# Design review: a minibinder against a Gemella transposase family protein

The target was a transposase family protein from Gemella, possibly a single domain of it.

Target sequence: MCNYSKSLKTTLQITDENIKILDKTEKIEINGCIHLVYYGVLEASSSSCPHCGKCEITNNGYRKVKVKMPTISDKSAILYLNKQRFICKDCRKSFTAQTTEVRKNSNTSKNLRAGIIKRLSKENTSKEIAESCAVSTNTVLRIQSDLSKTLERPKTLPYY

Starting binder sequence: SSAAAFKRFLQMLAPALTPLQERAERQGYSDEEFEREFERVKEEVAVEHRRREAERERRRRQQ

Structure prediction before any mutation:
């Protein structure tokens, strides 16, 4: 039986109507650190293939992803999000349901990324930020690097 | 310094993210829509940042 919890969804600050949070939680300890574990399902409302635009799509299973969430009471929070997959009958390409809760090809939630950026605007070291956000230092450095590339020059149109 | 300029950029960018997140939630952005809007917000902030940094450099040279 699959029960969904609105209260856990509120706790996770998830507002995407296509995401449902299962009414189960786990608390695991890894190397002396407590991790709160949550489970969710993303079932997209898309009616068309993003590759060809046709509407003949069918379900093609699920893809589970691990999403690092903002800490809850200073504990690491992890969401295992089961994303619905589809295949287009016309172009035969597959695609996965999308959400703003996690960046494409990323394991951090949008709220966690924003929190890291806010801390980067202060006089915190990358190590301090990684510890307070329960992420690796490499994650912090990658976000910092991506942001600093925005400053290297004004966007130009090199596509002549 | 380059580090100080980057810090000033982040101090402008961080508060701009709140309205972006609120719009994304209210309007149900897809991953692609969110990334486009995030890049747009970054670029808008970067343009104003460059303008302010140029003015800061002019004032420094006049002293």
């Amino acid at each position: 039986m699959c029960n969904y919890s609105k209260s856990l969804k509120t706790t996770l600050q998830i507002t995407d109507e296509n995401i449902k949070i299962l009414d189960k939680t786990e608390k695991i300890e890894i190397n002396g650190c407590i991790h709160l574990v949550y489970y969710g399902v993303l079932e997209a409302s898309s009616s068309s293939c993003p590759h060809c635009g046709k509407c003949e799509i069918t379900n093609n299973g699920y893809r589970k992803v691990k999403v690092k969430m903002p800490t809850i009471s200073d504990k690491s929070a992890i969401l295992y999000l089961n994303k619905q997959r589809f295949i287009c009958k016309d172009c035969r390409k597959s695609f996965t349901a999308q959400t703003t809760e996690v960046r494409k090809n990323s394991n951090t939630s949008k709220n966690l990324r924003a929190g890291i950026i806010k801390r980067l605007s202060k006089e915190n070291t990358s190590k301090e930020i990684a510890e307070s956000c329960a992420v690796s230092t490499n994650t912090v450095l990658r976000i910092q690097s991506d942001l600093s590339k925005t400053l290297e020059r004004p966007k130009t149109l090199p596509y002549y | 310094s380059s580090a100080a300029a980057f810090k000033r950029f982040l101090q402008m960018l961080a508060p701009a993210l709140t309205p972006l997140q609120e719009r994304a939630e209210r309007q149900g952005y897809s991953d692609e829509e969110f990334e486009r809007e995030f890049e747009r917000v970054k670029e808008e902030v970067a343009v104003e940042h460059r303008r302010r940094e140029a003015e800061r450099e002019r004032r420094r040279r006049q002293q």

All structures and binding effects described here were computed, and none was measured.

## 1. S30Y

The edit S30Y fell in the loop between the binder's two helices, where the serine only grazed target T100. The result was a predicted loss, and the starting design remained the parent sequence. The variant could not be placed on the target with confidence. A bulky ring may have crowded the turn or the nearby target surface.

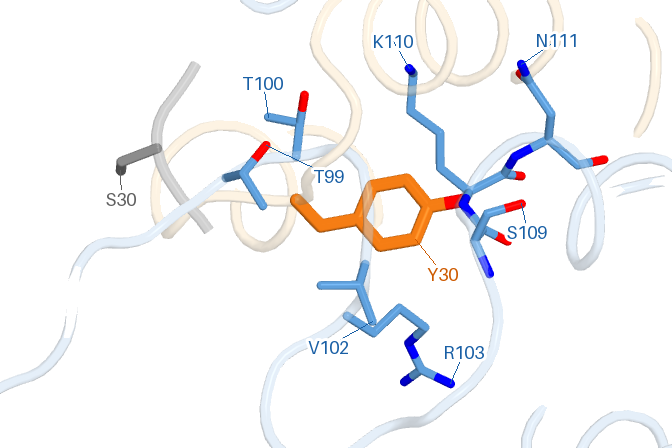
S30Y laid onto the earlier design's pose, with the old side chain in gray, the new one in orange and target residues, including T100, R103 and K110, in blue. The close-ups each come from a single predicted structure, whose polar contacts are dashed; the text counts only contacts that most of the models share.

## 2. T18D

Binder T18, in the first helix, had no lasting contact with the target before the edit T18D. This variant brought a predicted gain and became the parent sequence. The aspartate formed a salt bridge with target K118. The benefit probably came from giving an idle position a negative charge within reach of that lysine.

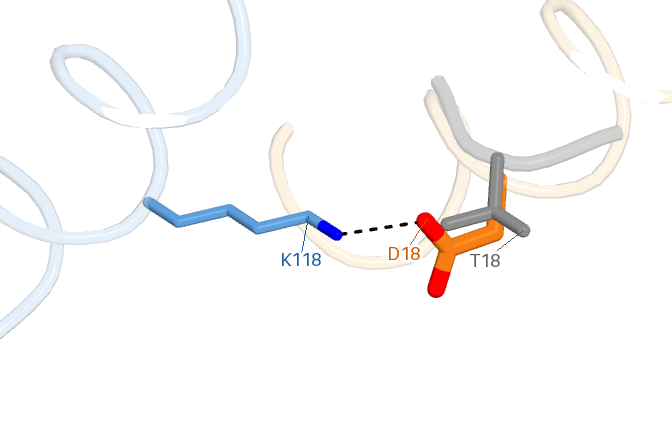
T18D with target K118.

## 3. F38H

In the binder's second helix, F38 lay against target R113 and I117. Replacing it with histidine, F38H, caused a large predicted loss, and no reliable binding arrangement emerged. Histidine is smaller and more polar than phenylalanine, so it was probably a poor cover for the isoleucine and the hydrocarbon stem of the arginine.

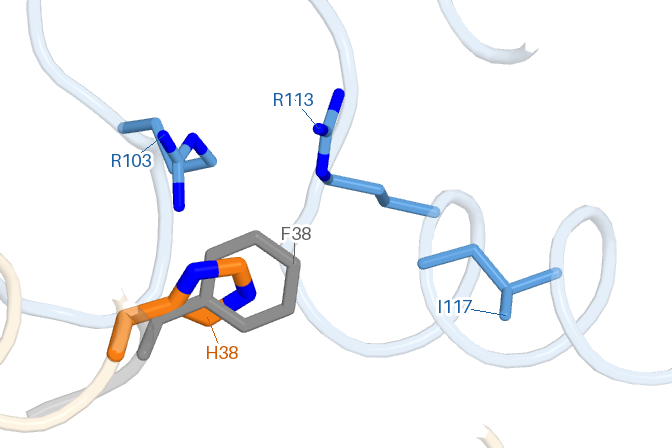
F38H with target R103, R113 and I117.

## 4. Y29L

The edit Y29L replaced a tyrosine in the binder's loop that just brushed target T100. A predicted loss followed. The leucine kept no consistent target contact, although binder K42 came to rest against target T150. So faint an original contact explained little, and the tyrosine may instead have helped to shape the binder's own turn.

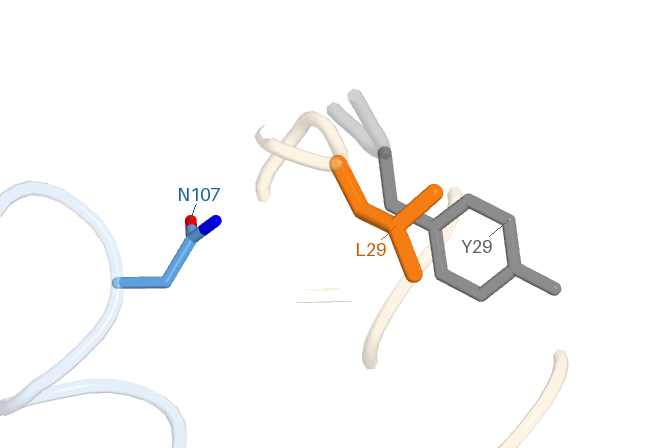
Y29L near target N107, with the old binder laid onto the new pose.

## 5. K7M

Binder K7, in the first helix, hydrogen-bonded to the backbone of target L120 and K122 and leaned on S121. The K7M variant showed a predicted loss. Methionine still met target S121 and also reached E123, while binder K42 picked up target T150, but the backbone hydrogen bonds were gone. Methionine has much of lysine's length without its amino group, which suggested that the polar tip mattered here.

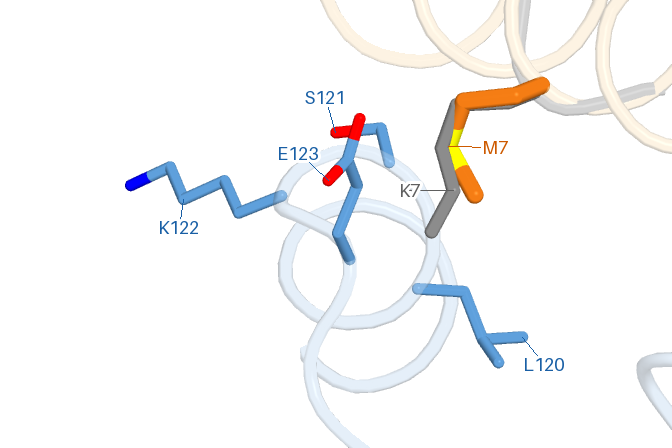
K7M with target L120, S121, K122 and E123.

## 6. F38Y

The edit F38Y added a hydroxyl to the binder ring that rested on target R113 and I117. The predicted loss was large, and the model found no dependable position for the binder. The hydroxyl may have lacked either room or a hydrogen-bonding partner. Taken with the histidine variant, this suggested that aromatic character alone was insufficient.

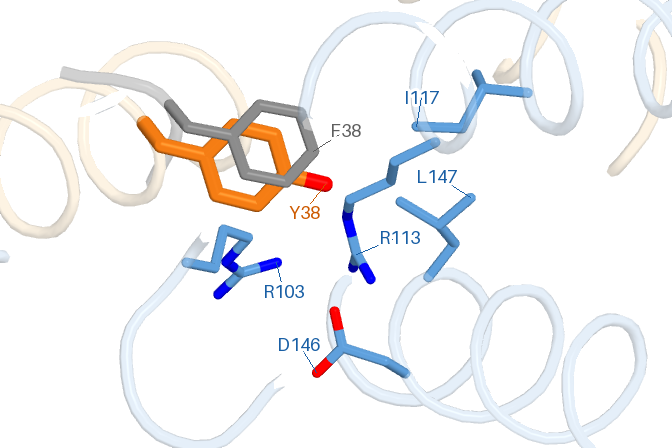
F38Y with target R103, R113, I117, D146 and L147.

## 7. E43G

Binder E43, in the second helix, made only glancing contact with target T150. Removing its side chain with E43G led to a predicted loss. The glycine had no stable target contact, binder E35 lost its salt bridge to target R113, and binder K42 settled against target T150. Glycine tends to loosen helices, so the cost more likely came from a weakened second helix than from the missing glutamate contact.

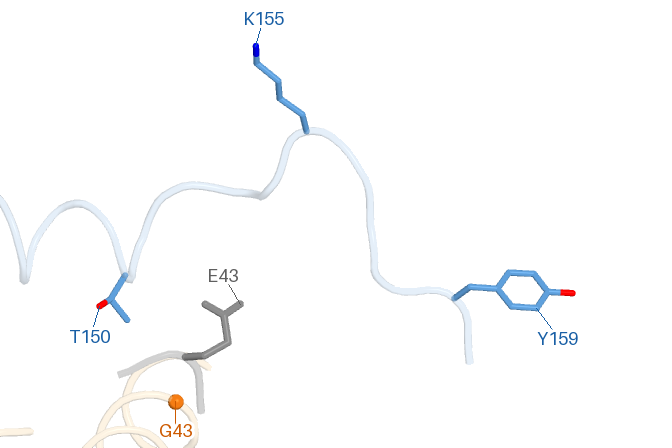
E43G with target T150, K155 and Y159.

## 8. H49M

Farther along the binder's second helix, H49 sat against target L151. The edit H49M left predicted binding essentially unchanged and was not carried forward. Methionine kept the contact with L151, and binder F9 added packing against target L147 and T150, with no net benefit. Either side chain appeared able to cover this side of the leucine.

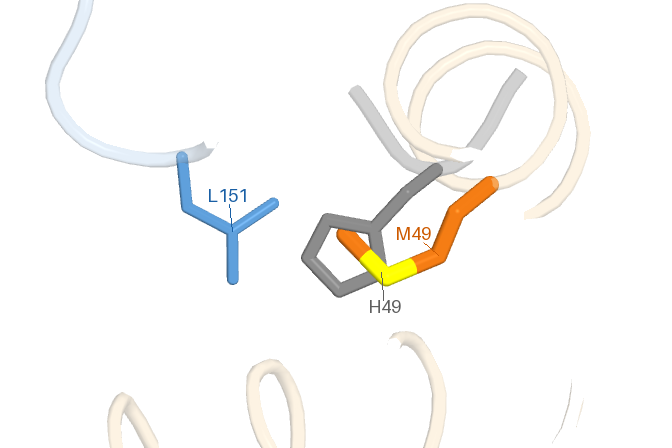
H49M with target L151.

## 9. F9I

Binder F9 met the same target L151 from the first helix. With the edit F9I came a large predicted loss, and the variant had no trustworthy placement on the target. Isoleucine is also hydrophobic, but it is shorter and branches close to the backbone. It probably could not reproduce the reach and broad face of the ring.

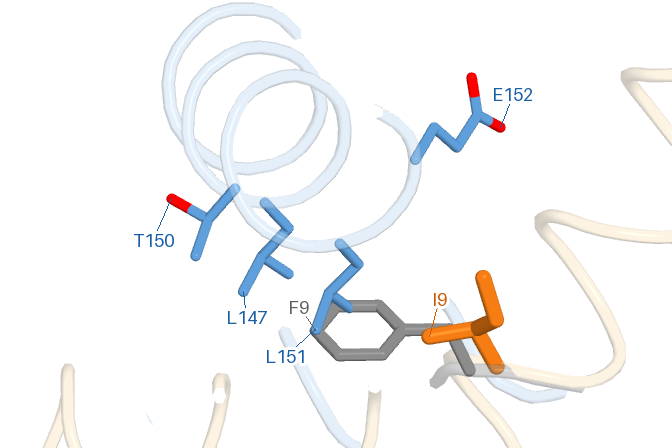
F9I with target L147, T150, L151 and E152.

## 10. E25K

The edit E25K reversed a charge late in the binder's first helix, where the glutamate lay against target T15. It produced a large predicted loss and left the binding arrangement uncertain. In the starting design, E25 had also formed a salt bridge with target K110, despite the nearby negative charge of target E101. Repulsion between the new lysine and K110 was therefore a plausible cause.

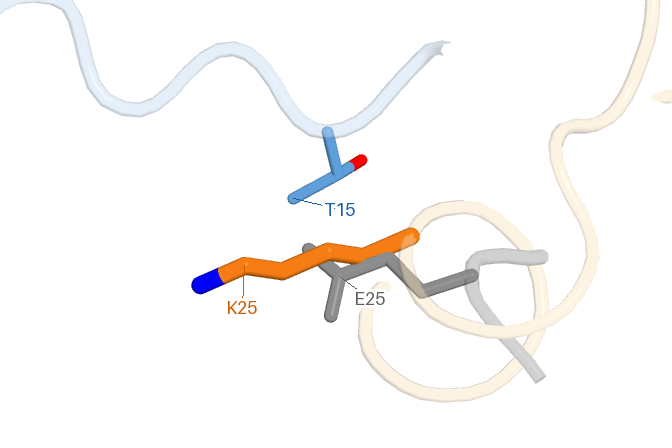
E25K laid onto the earlier design's pose, with target T15.

## 11. L13Q

Binder L13, in the first helix, was in light contact with target I117 and L147. Exchanging it for glutamine, L13Q, resulted in a large predicted loss. No convincing complex was obtained. The edit probably put a polar amide in hydrophobic surroundings, where it would give up water with little in return. A faint contact had not meant that the position was free to change.

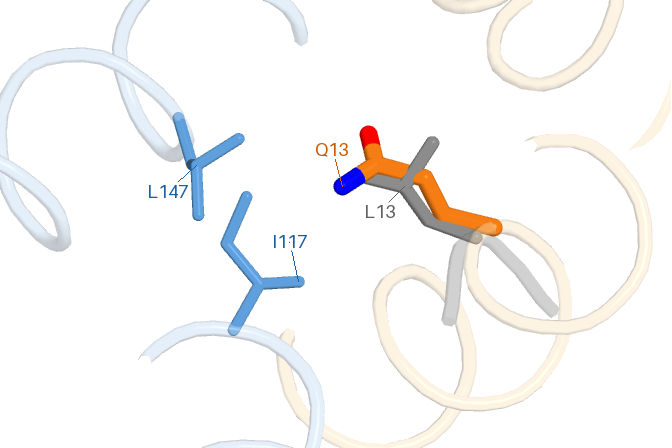
L13Q laid onto the earlier design's pose, with target I117 and L147.

## 12. Y29M

The edit Y29M put a flexible, unbranched side chain in place of the binder's loop tyrosine, which skimmed target T100. The variant suffered a large predicted loss. Methionine skimmed T100 too, but the binder shifted and its L17 came away from target A114. Since neither leucine nor methionine could stand in for tyrosine, the ring or its hydroxyl may have held the loop in a useful shape. The local contacts did not explain why methionine fared worse.

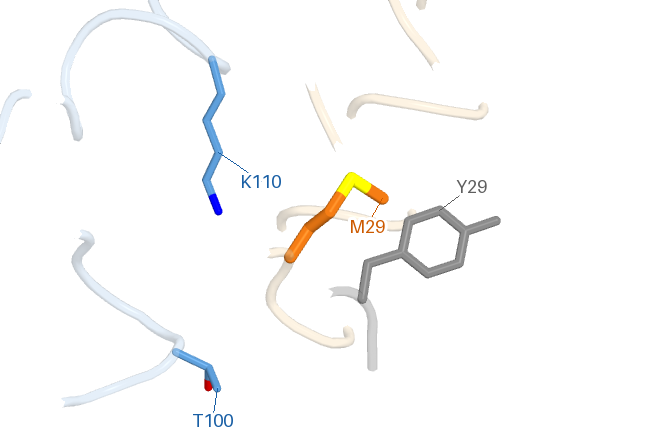
Y29M with target T100 and K110.

## 13. A24D

Binder A24, late in the first helix, had no persistent target contact. The edit A24D yielded a predicted gain and joined T18D in the parent sequence. The aspartate made a salt bridge with target K110, the binder moved on the target, and its K42 packed against target T150. That last contact had also appeared in variants with predicted losses, so the new charge pair was the likelier explanation.

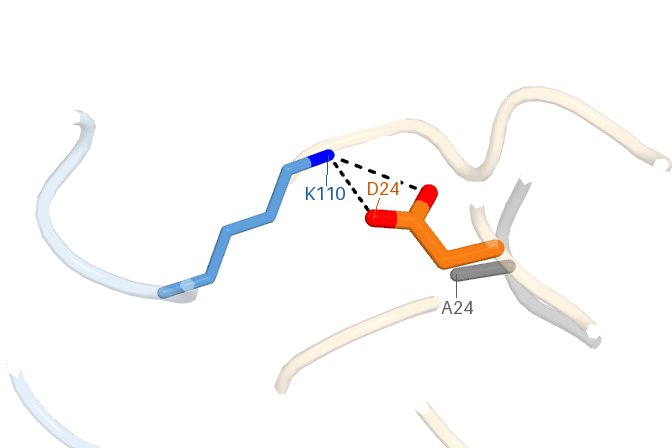
A24D with target K110, with the old binder laid onto the new pose.

## 14. F38L

The edit F38L swapped the binder ring on target R113 and I117 for a smaller aliphatic side chain. Its outcome was a large predicted loss. Leucine scarcely reached R113 and no longer packed against I117, and the salt bridge between binder D18 and target K118 disappeared. New contacts from binder D24 to target T100, and from binder D31 and F34 to target R103, did not compensate. Together, the variants at this position suggested a need for both the size of phenylalanine and its nonpolar surface.

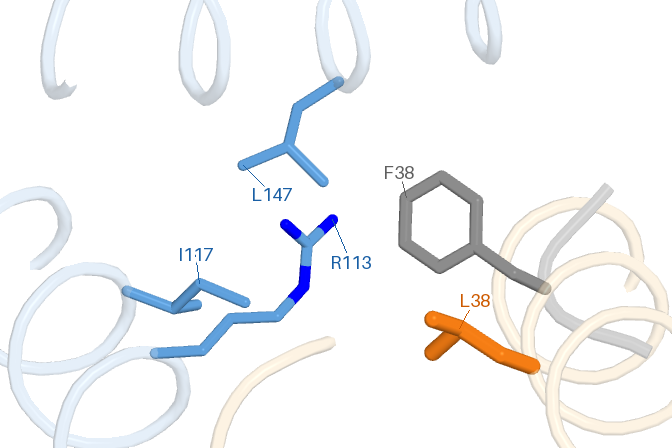
F38L with target R113, I117 and L147.

## 15. E32G

Binder E32 sat in the loop, with no regular contact with the target. Changing it to glycine, E32G, gave a predicted gain, and the edit was added to the parent sequence. The glycine itself only brushed target T100, but the binder repositioned. Its D24 now packed against and hydrogen-bonded to target T15, and its F34 reached target T100. Meanwhile, binder L17 left target A114 and binder K42 left target T150. The benefit was probably indirect, with glycine's backbone freedom letting the neighboring residues seat better.

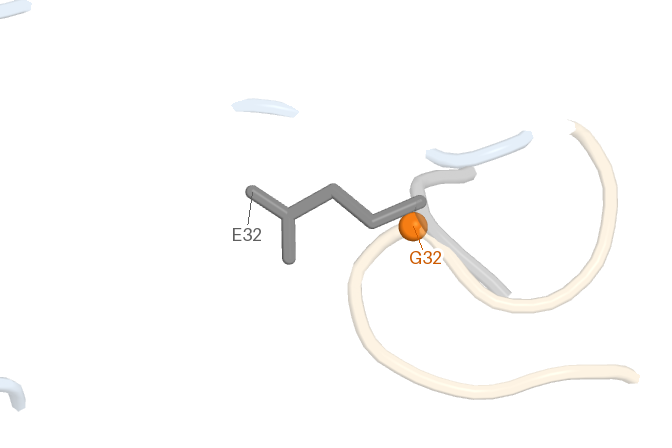
E32G with the old binder laid onto the new pose and no target residue close enough to be drawn.

## 16. A14Q

The small side chain of binder A14, in the first helix, rested against target K118. Lengthening it with A14Q incurred a large predicted loss. Glutamine still met K118, but the binder was displaced. Its K7 lost the hydrogen bond to the backbone of target L120, its L13 lost packing against target I117, and its D24 lost packing against target T15. The longer side chain probably pushed the helix out of its close fit.

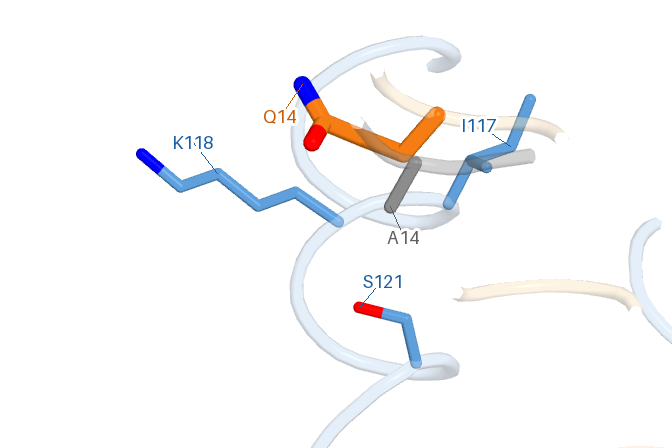
A14Q with target I117, K118 and S121.

## 17. A14H

The edit A14H placed a ring where the binder's alanine met target K118. A large predicted loss resulted. Histidine retained the K118 contact, yet binder K7 again lost its hydrogen bond to the backbone of target L120. With two differently shaped side chains disturbing the same bond, lack of space at position 14 was the simplest inference.

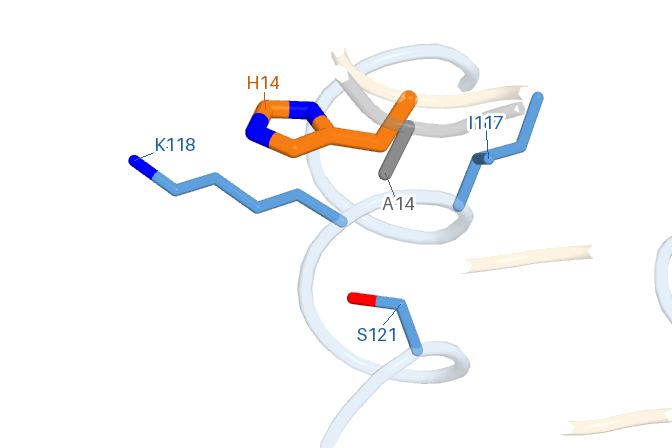
A14H with target I117, K118 and S121.

## 18. R50M

Binder R50, in the second helix, had marginal contact with target T150 and L151. The R50M variant showed neither a clear predicted gain nor a loss, and the parent sequence kept its arginine. Methionine packed against target K155, which also formed a salt bridge with binder E43. These additions lay at the edge of the site and may have been too exposed to contribute much.

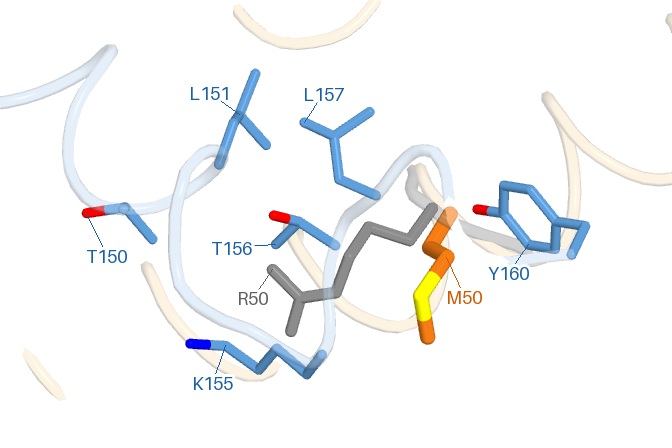
R50M with target T150, L151, K155 and nearby residues.

## 19. E43R

The edit E43R reversed the charge of the binder glutamate that grazed target T150 from the second helix. Predicted binding stayed about level, and the edit was not kept. The arginine found no lasting target partner. Because the opposite charge was tolerated while glycine was not, this position seemed to need a helix-friendly residue more than any particular interaction.

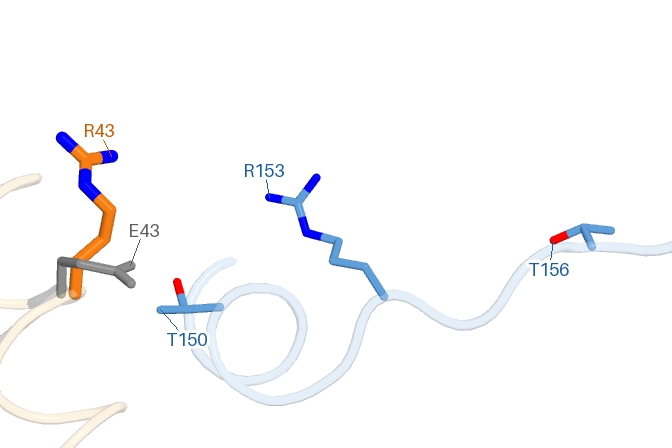
E43R with target T150, R153 and T156.

## The best design

The best design carried T18D, A24D and E32G. It showed a large predicted gain over the starting binder, and its interface was modelled with confidence.

Final binder sequence: SSAAAFKRFLQMLAPALDPLQERDERQGYSDGEFEREFERVKEEVAVEHRRREAERERRRRQQ

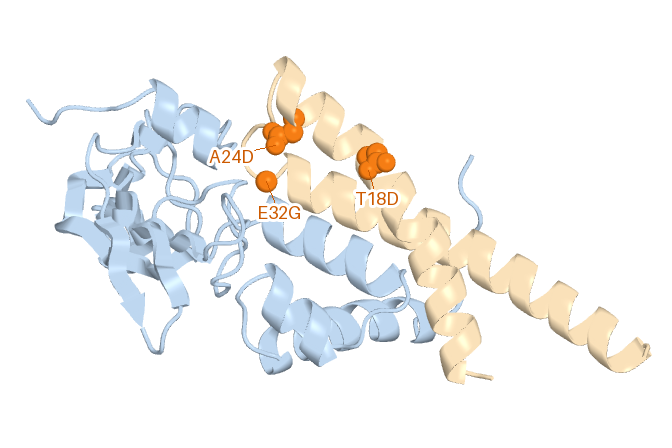
The whole final complex, with the target in pale blue, the binder in pale orange and the side chains that differ from the start as orange spheres.

## What the predictions favored

The predictions favored a closely fitted hydrophobic center over target I117, L120, L147 and L151. The binder needed phenylalanine at 38, against target R113 and I117, and preferred it at 9, against target L151. It also did best with nonpolar leucine at 13 and a small alanine at 14, beside target K118. Binder F6, L10, L17 and F34 supplied further packing in the final model but were never edited, so their preferences remained untested.

Around that center, the predictions favored acidic side chains facing the target's basic residues: binder D18 with target K118, and binder D24 with target K110 and T15. Binder E35, also unedited, paired with target R113. Position 7 favored lysine, whose tip could hydrogen-bond to the backbone of target L120 and K122. In the binder's loop, serine at 30, tyrosine at 29 and glycine at 32 were preferred despite little direct contact. Binder positions 43, 49 and 50 each accepted a substitution, but without a predicted gain.

The predictions argued against polar or smaller replacements at binder positions 9, 13 and 38, added bulk at 14 or 30, and aliphatic replacements at 29. They also disfavored losing the hydrogen-bond donor at 7, introducing a positive charge at 25 near target K110, and placing glycine within the second helix at 43.